Interviewer: How does a binder hold a site that combines an extended stretch of exposed backbone with helices bearing both oily and acidic side chains? That is the problem posed by our target, a putative addiction module antidote protein.

The target sequence is: MSEVTFRRFDASAYLADSKDIEDYLALAIEEGDAKTIQLVLRDIAKAQGMTQLAKDTGLNRESLYKALSAQGNPSFASILKITQALGLKLTLRHTG

The starting minibinder, 90 residues long, is: SYHGSVKQAMDVLLDALRKAVEEGDPKVLGDVFREYGSRVTDEDFLRIYVYLKLNIKKAIRAVEGSDPEVAELIRRILKEVERVWREVMQ

Computed backbone of the complex, before any changes:
């Protein structure tokens, strides 16, 4: 029906809730590759604000944007800073 | 706003999820989802898939305590989405 008209929808309704952000990232990790995780983190970072995330991580904004680009190869230390600033804690589970 | 193409796709796909539940037919969502696989980049299709699964799982949780038969239908819809994903990305 509405094929050509972009409908305005408040994307914050999908990623503003901290539980939805956590679940979105968890599903990206489950799907399994680093590029997926980086792109999903970029979605989350943009939803929360790149400038504020740069302040919270202590990374300059250009470095943050570059790390989360499709061509980025962020260090694990950078991923830890970014996830912590987003209010997320990485944990490990045994698969069984 | 971020990811305009993903947002637009998500509006369409969530409507198709509702219709699949109303009609009792997982293919209603599966066919719409397959169509997006041919029309968007692989990166966008991956993000759509991840976000669609999030919403399907939320729908299951919303109803499983009150309507387990509908919850089971929605689980079948999730399996259909996963089947289409494997078919398209193969």
């Amino acid at each position: 029906m509405s094929e050509v008209t972009f409908r305005r929808f408040d994307a914050s309704a999908y990623l503003a809730d901290s539980k939805d952000i956590e679940d979105y990232l968890a599903l990206a990790i489950e799907e399994g590759d680093a590029k997926t995780i980086q792109l999903v983190l970029r979605d989350i970072a943009k939803a929360q604000g790149m400038t504020q995330l740069a302040k919270d991580t202590g990374l300059n904004r250009e470095s943050l944007y570059k790390a989360l680009s499709a061509q980025g190869n962020p260090s694990f230390a950078s991923i830890l800073k970014i996830t912590q600033a987003l209010g997320l804690k990485l944990t490990l589970r045994h698969t069984g | 706003s971020y990811h305009g193409s993903v947002k637009q796709a998500m509006d369409v796909l969530l409507d198709a999820l509702r219709k699949a539940v109303e009609e009792g037919d997982p293919k209603v969502l599966g066919d719409v989802f397959r169509e997006y696989g041919s029309r968007v980049t692989d990166e966008d299709f991956l993000r759509i898939y991840v976000y669609l699964k999030l919403n399907i799982k939320k729908a299951i949780r919303a109803v499983e305590g009150s309507d387990p038969e509908v919850a089971e239908l929605i689980r079948r819809i999730l399996k259909e989405v996963e089947r289409v994903w494997r078919e398209v990305m193969q």

Designer: Every structure and binding effect here is computed, and none is measured. Each trial makes swaps in the binder and is compared with the reference, the best design so far.

Interviewer: I'm curious whether E43V/Y51R leaves the target bound more firmly than the starting design does.

Designer: No, less firmly, by prediction. In the reference, E43 lies against target L39, while Y51 nestles among target Y14, L15 and Y24 and hydrogen-bonds to Y14's backbone. The variant has no reliable placement. Burying arginine in that oily patch may be costly, but the swaps aren't separated.

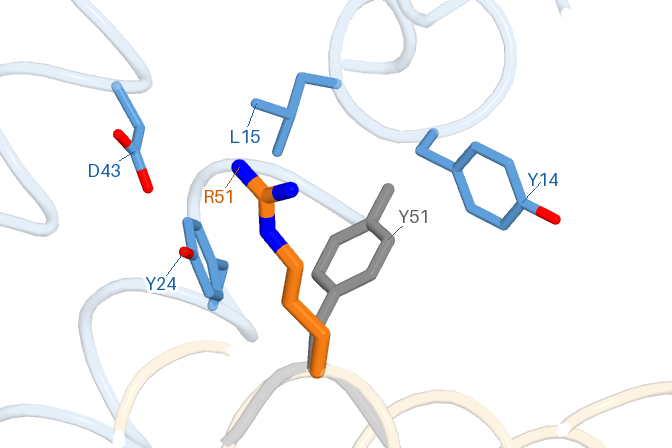
Y51R overlaid on the earlier pose, with the old side chain gray, the new one orange, and target Y14, L15, Y24 and D43 blue. The close-ups each come from a single predicted structure, whose polar contacts are dashed; only those that persist from model to model count as bonds in the text.

Interviewer: Does G4Y/K7R do anything to binding at all?

Designer: Not really, it's predicted to be neutral. Unlike glycine, Y4 settles against target F6 and pairs backbones with target R7. Binder position 7 trades a hydrogen bond to target F9's backbone for contact with target Y14. The binder shifts without a net gain.

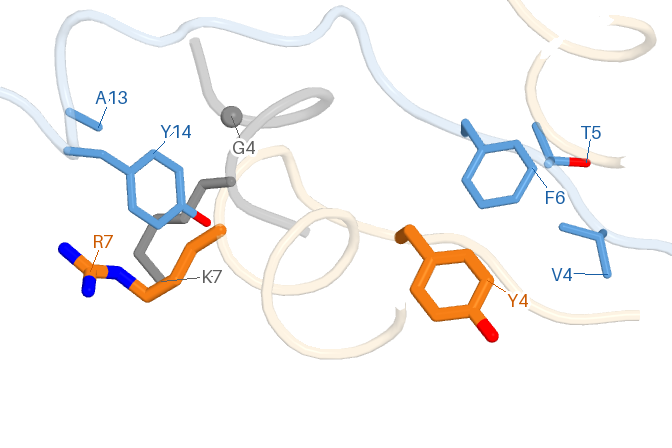
G4Y/K7R in the new pose, near target V4, T5, F6 and Y14.

Interviewer: Would H3K/M10F/E43Q tighten or loosen the grip?

Designer: Neither, the prediction suggests. K3 finds no steady partner, F10 reaches target F9 as well as Y14, and Q43 keeps the contact with target L39. That contact apparently needs no negative charge.

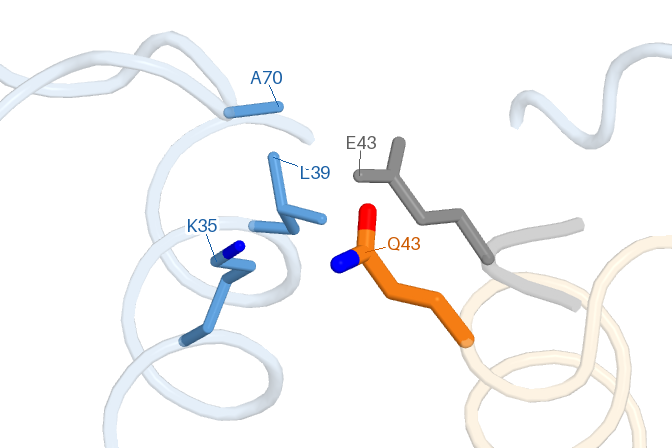
E43Q beside target K35, L39 and A70.

Interviewer: Is the target held more firmly with K57E?

Designer: No, less firmly in the prediction. K57 rests on target L27, and with glutamate no dependable pose emerges. Target E30 and E31 lie along that helix, so charge repulsion is a plausible cause.

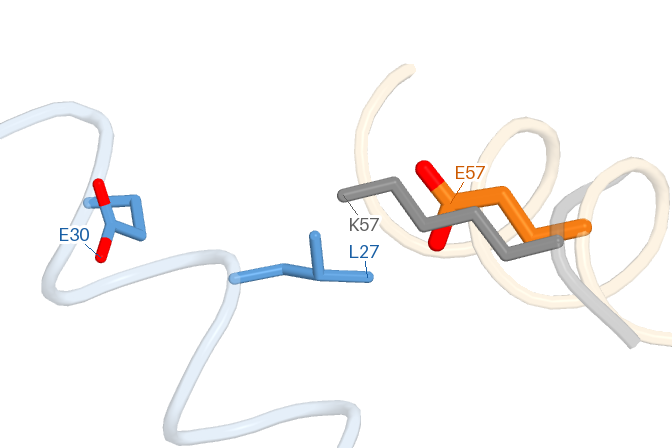
K57E beside target L27 and E30.

Interviewer: Does S1N affect binding?

Designer: Not really, it's computed as neutral. Neither residue holds on to the target, and although the pose shifts, the starting design remains the reference.

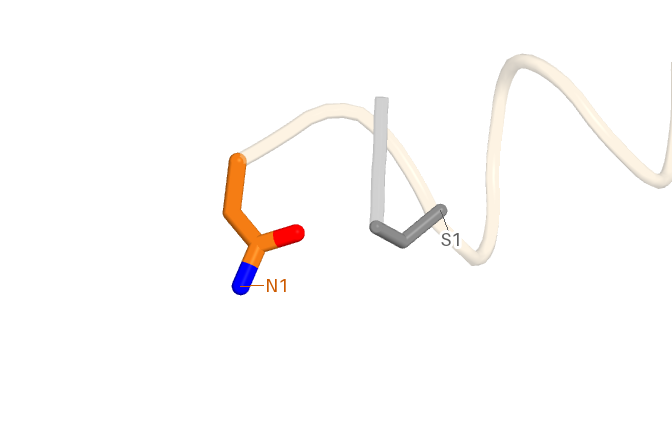
S1N, with no target residue near enough to draw.

Interviewer: Would Y2I/Y36V tighten the grip or loosen it?

Designer: Tighten it, by a large predicted margin, making this the reference. Neither tyrosine has a steady partner, whereas V36 sits against target F6 and I2 grazes target E3. The binder resettles, with its S5 pairing backbones with target T5 and its K7 meeting target V4. Perhaps the smaller residue at 36 makes room for the target's extended segment, though this trial alone can't assign credit.

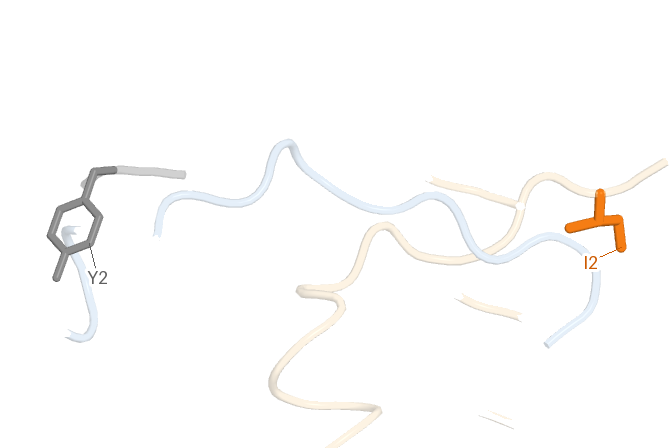
Y2I, with no target residue within drawing range.

Interviewer: I'd appreciate your insight on V50M. Is the target bound more firmly?

Designer: No, less firmly, as modelled. V50 fits against target Y24, L27 and A28. Methionine leaves Y24 and reaches target E31 and T36, while the pose shifts and binder S5 loses its backbone pairing. The longer side chain seems to disturb the wider fit.

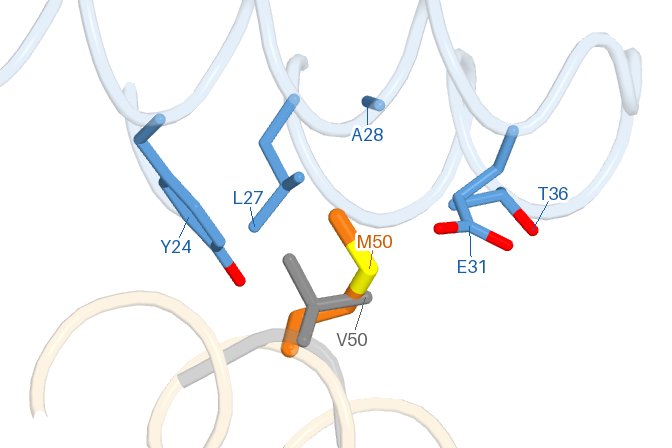
V50M among target Y24, L27, A28, E31 and T36.

Interviewer: Does K7V do anything to binding?

Designer: Yes, it strengthens predicted binding and is carried forward. Both residues touch target V4 and F6 and pair backbones with target T5 and R7, and binder V6 now adds a hydrogen bond to target R7. Valine favors an extended backbone and oily neighbors, which probably suits this strand-like pairing.

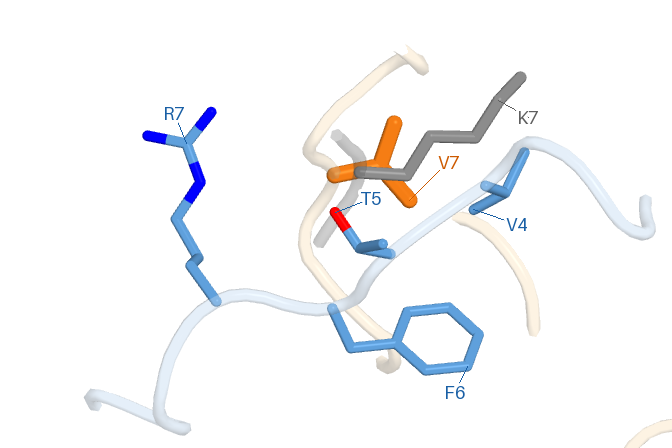
K7V alongside target V4, T5, F6 and R7.

Interviewer: Would Q8W/V36I tighten or loosen the hold?

Designer: Loosen it greatly, by prediction. W8 lies on target R7 as glutamine does, but I36 loses valine's contact with target F6. Hydrogen bonds from binder V6 and D11 to the target also go. Position 36 may have a strict size limit, though the bulky tryptophan could equally be responsible.

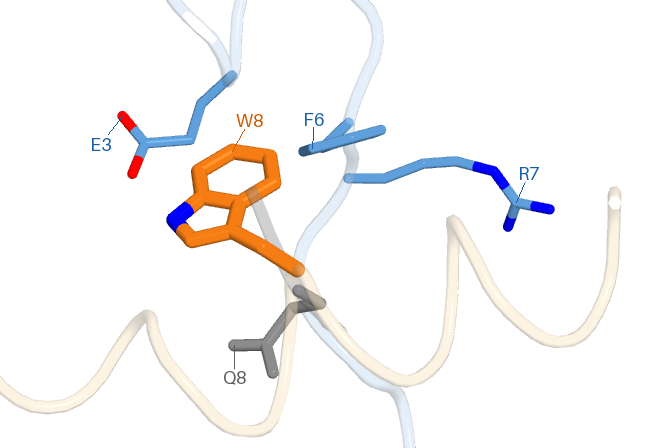
Q8W near target E3, F6 and R7.

Interviewer: Does I2Y hold the target more firmly than the reference?

Designer: No, just as firmly in the model. Only a glancing touch on target E3 disappears. Since restoring this tyrosine is neutral, Y36V probably accounts for the earlier gain.

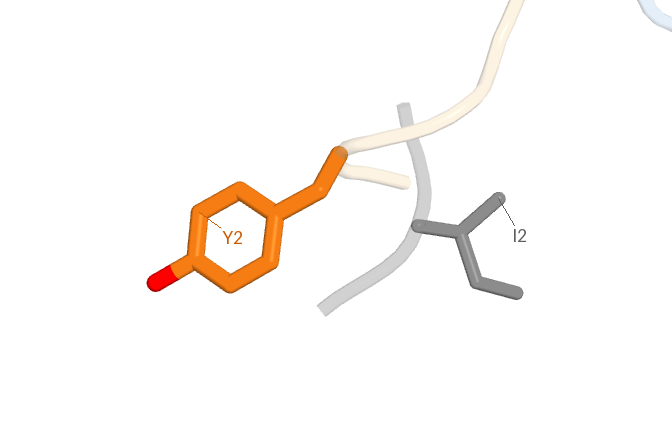
I2Y, with no target residue close enough to show.

Interviewer: Does V6I/I48V/K58E change binding at all?

Designer: Yes, it weakens predicted binding severely, leaving no trustworthy pose. In the reference, V6 contacts target R7, I48 touches target F9, and K58 forms a salt bridge with target D20. Turning that attraction into repulsion is my main suspect, but it isn't isolated.

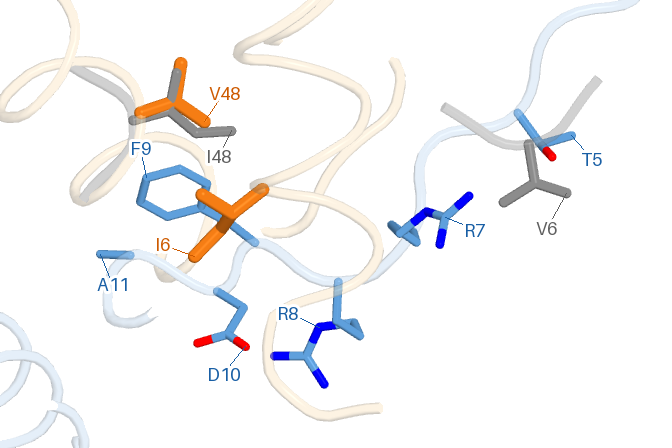
V6I/I48V overlaid on the earlier pose, near target T5, R7, R8 and F9.

Interviewer: Tighter or looser with G4N/K53Y/K58R?

Designer: Much looser, as computed. N4 has no steady partner, and Y53 gives up lysine's salt bridge to target E31 to lean on target L27. R58 keeps the bridge to target D20 and adds target Y14. The pose shifts and binder S5 and V6 lose hydrogen bonds, so the damage may extend beyond the missing bridge.

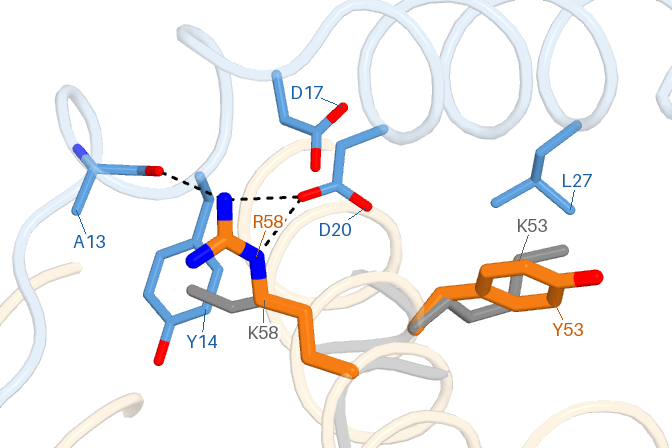
K53Y/K58R with target Y14, D17, D20 and L27.

Interviewer: I wonder whether S5M/Y51M/W85Y leaves the target more firmly bound.

Designer: Yes, more firmly by prediction, and it becomes the reference. M51 loses tyrosine's hydrogen bond but keeps target F9, Y14, L15 and Y24 and adds A11. M5 retains the backbone pairing with target T5, and position 85 stays off the interface. Binder Q8 gains hydrogen bonds to the backbone of target R8 and D10. Flexible methionine may fit the oily patch better, though the credit belongs to the set.

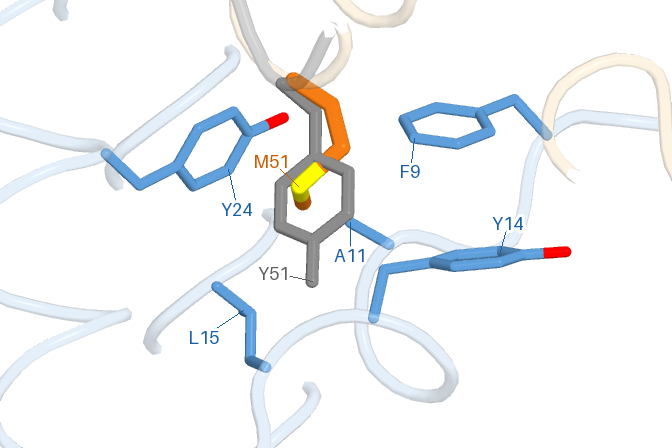
Y51M among target F9, A11, Y14, L15 and Y24.

Interviewer: Does V7L make any difference to binding?

Designer: Not really, the prediction is neutral. Leucine loses target F6 but keeps target V4 and the backbone pairing, which may matter more than the side chain's exact shape.

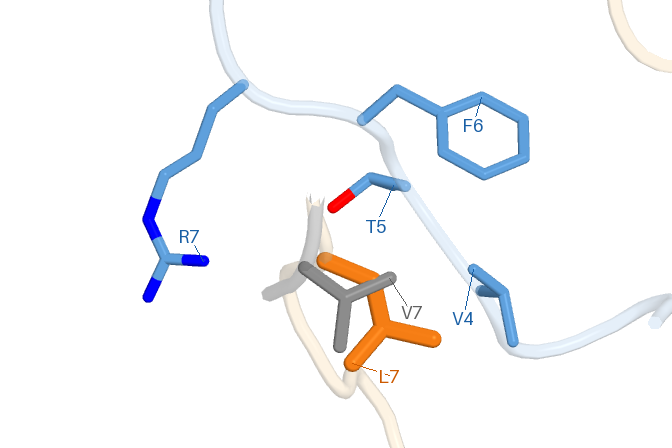
V7L alongside target V4, T5, F6 and R7.

Interviewer: Would V6I/M10I/R47P tighten or loosen the grip?

Designer: Likely neither, as modelled. I6 still holds target R7, and I10 still meets target F9 and Y14. P47 keeps target F9 and L39, and its backbone hydrogen-bonds to target Y24. Arginine's salt bridge to target D43 goes, but so does its positive charge near target R8 and R42, so the effects may cancel.

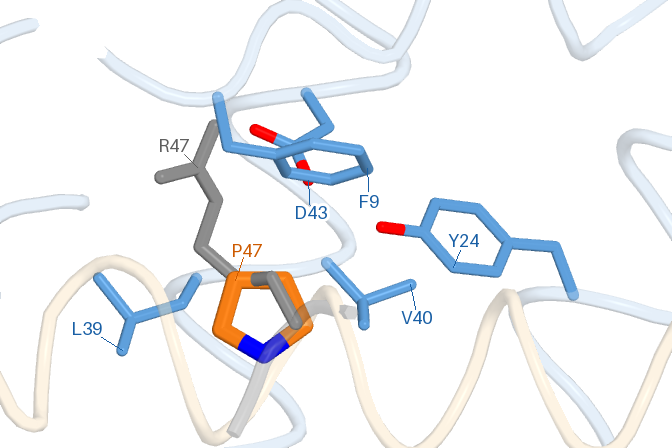
R47P near target F9, Y24, L39, V40 and D43.

Interviewer: Is the target bound more firmly with Q8I/K53Y/R61E?

Designer: No, far less firmly in the prediction. I8 loses glutamine's hydrogen bonds to the target backbone, Y53 again trades target E31 for L27, and E61 forfeits arginine's salt bridge to target D23. Any of these polar losses could contribute.

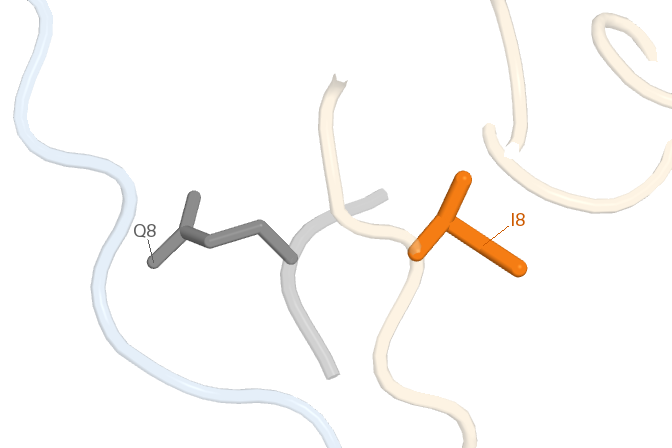
Q8I, with no target residue near enough to appear.

Interviewer: Does R39M do anything to binding?

Designer: Not really, it's expected to be neutral. Methionine stays against target F6 while dropping arginine's hydrogen bonds to the backbone of target M1 and V4, so those bonds appear dispensable.

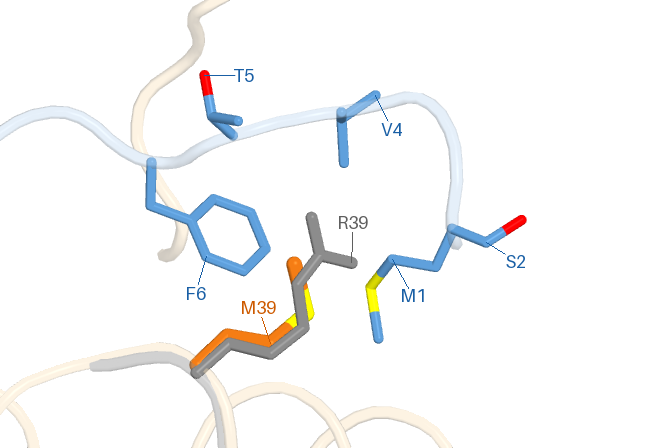
R39M beside target M1, S2, V4, T5 and F6.

Interviewer: Which design comes out best overall?

Designer: The one carrying Y2I/S5M/K7V/Y36V/Y51M/W85Y. It is predicted to bind far better than the start, with a confidently modelled interface.

Its sequence is: SIHGMVVQAMDVLLDALRKAVEEGDPKVLGDVFREVGSRVTDEDFLRIYVMLKLNIKKAIRAVEGSDPEVAELIRRILKEVERVYREVMQ

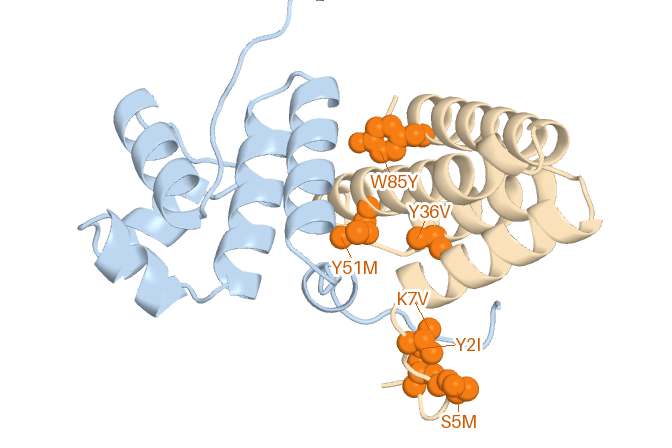
The whole final complex, with the target pale blue, the binder pale orange and the side chains that differ from the start as orange spheres.

Interviewer: So what does this target want from a binder?

Designer: The predictions favor a hold on both parts of the site. Along the extended segment, binder positions 5 and 7 pair backbones with the target, with valine or leucine at 7. Glutamine at 8 adds hydrogen bonds, and a compact valine at 36 meets target F6.

Against the target's helices, the favored design puts valine at 50 and methionine at 51 on the oily patch, and lysine at 57 over target L27. Binder K53, K58 and R61 face target E31, D20 and D23, respectively.

The clearest things to avoid are a long side chain like methionine at 50 and an acid at 57. Grouped swaps also caution, less certainly, against arginine at 51, tyrosine at 53, acids at 58 or 61, oily residues at 8 and extra bulk at 36.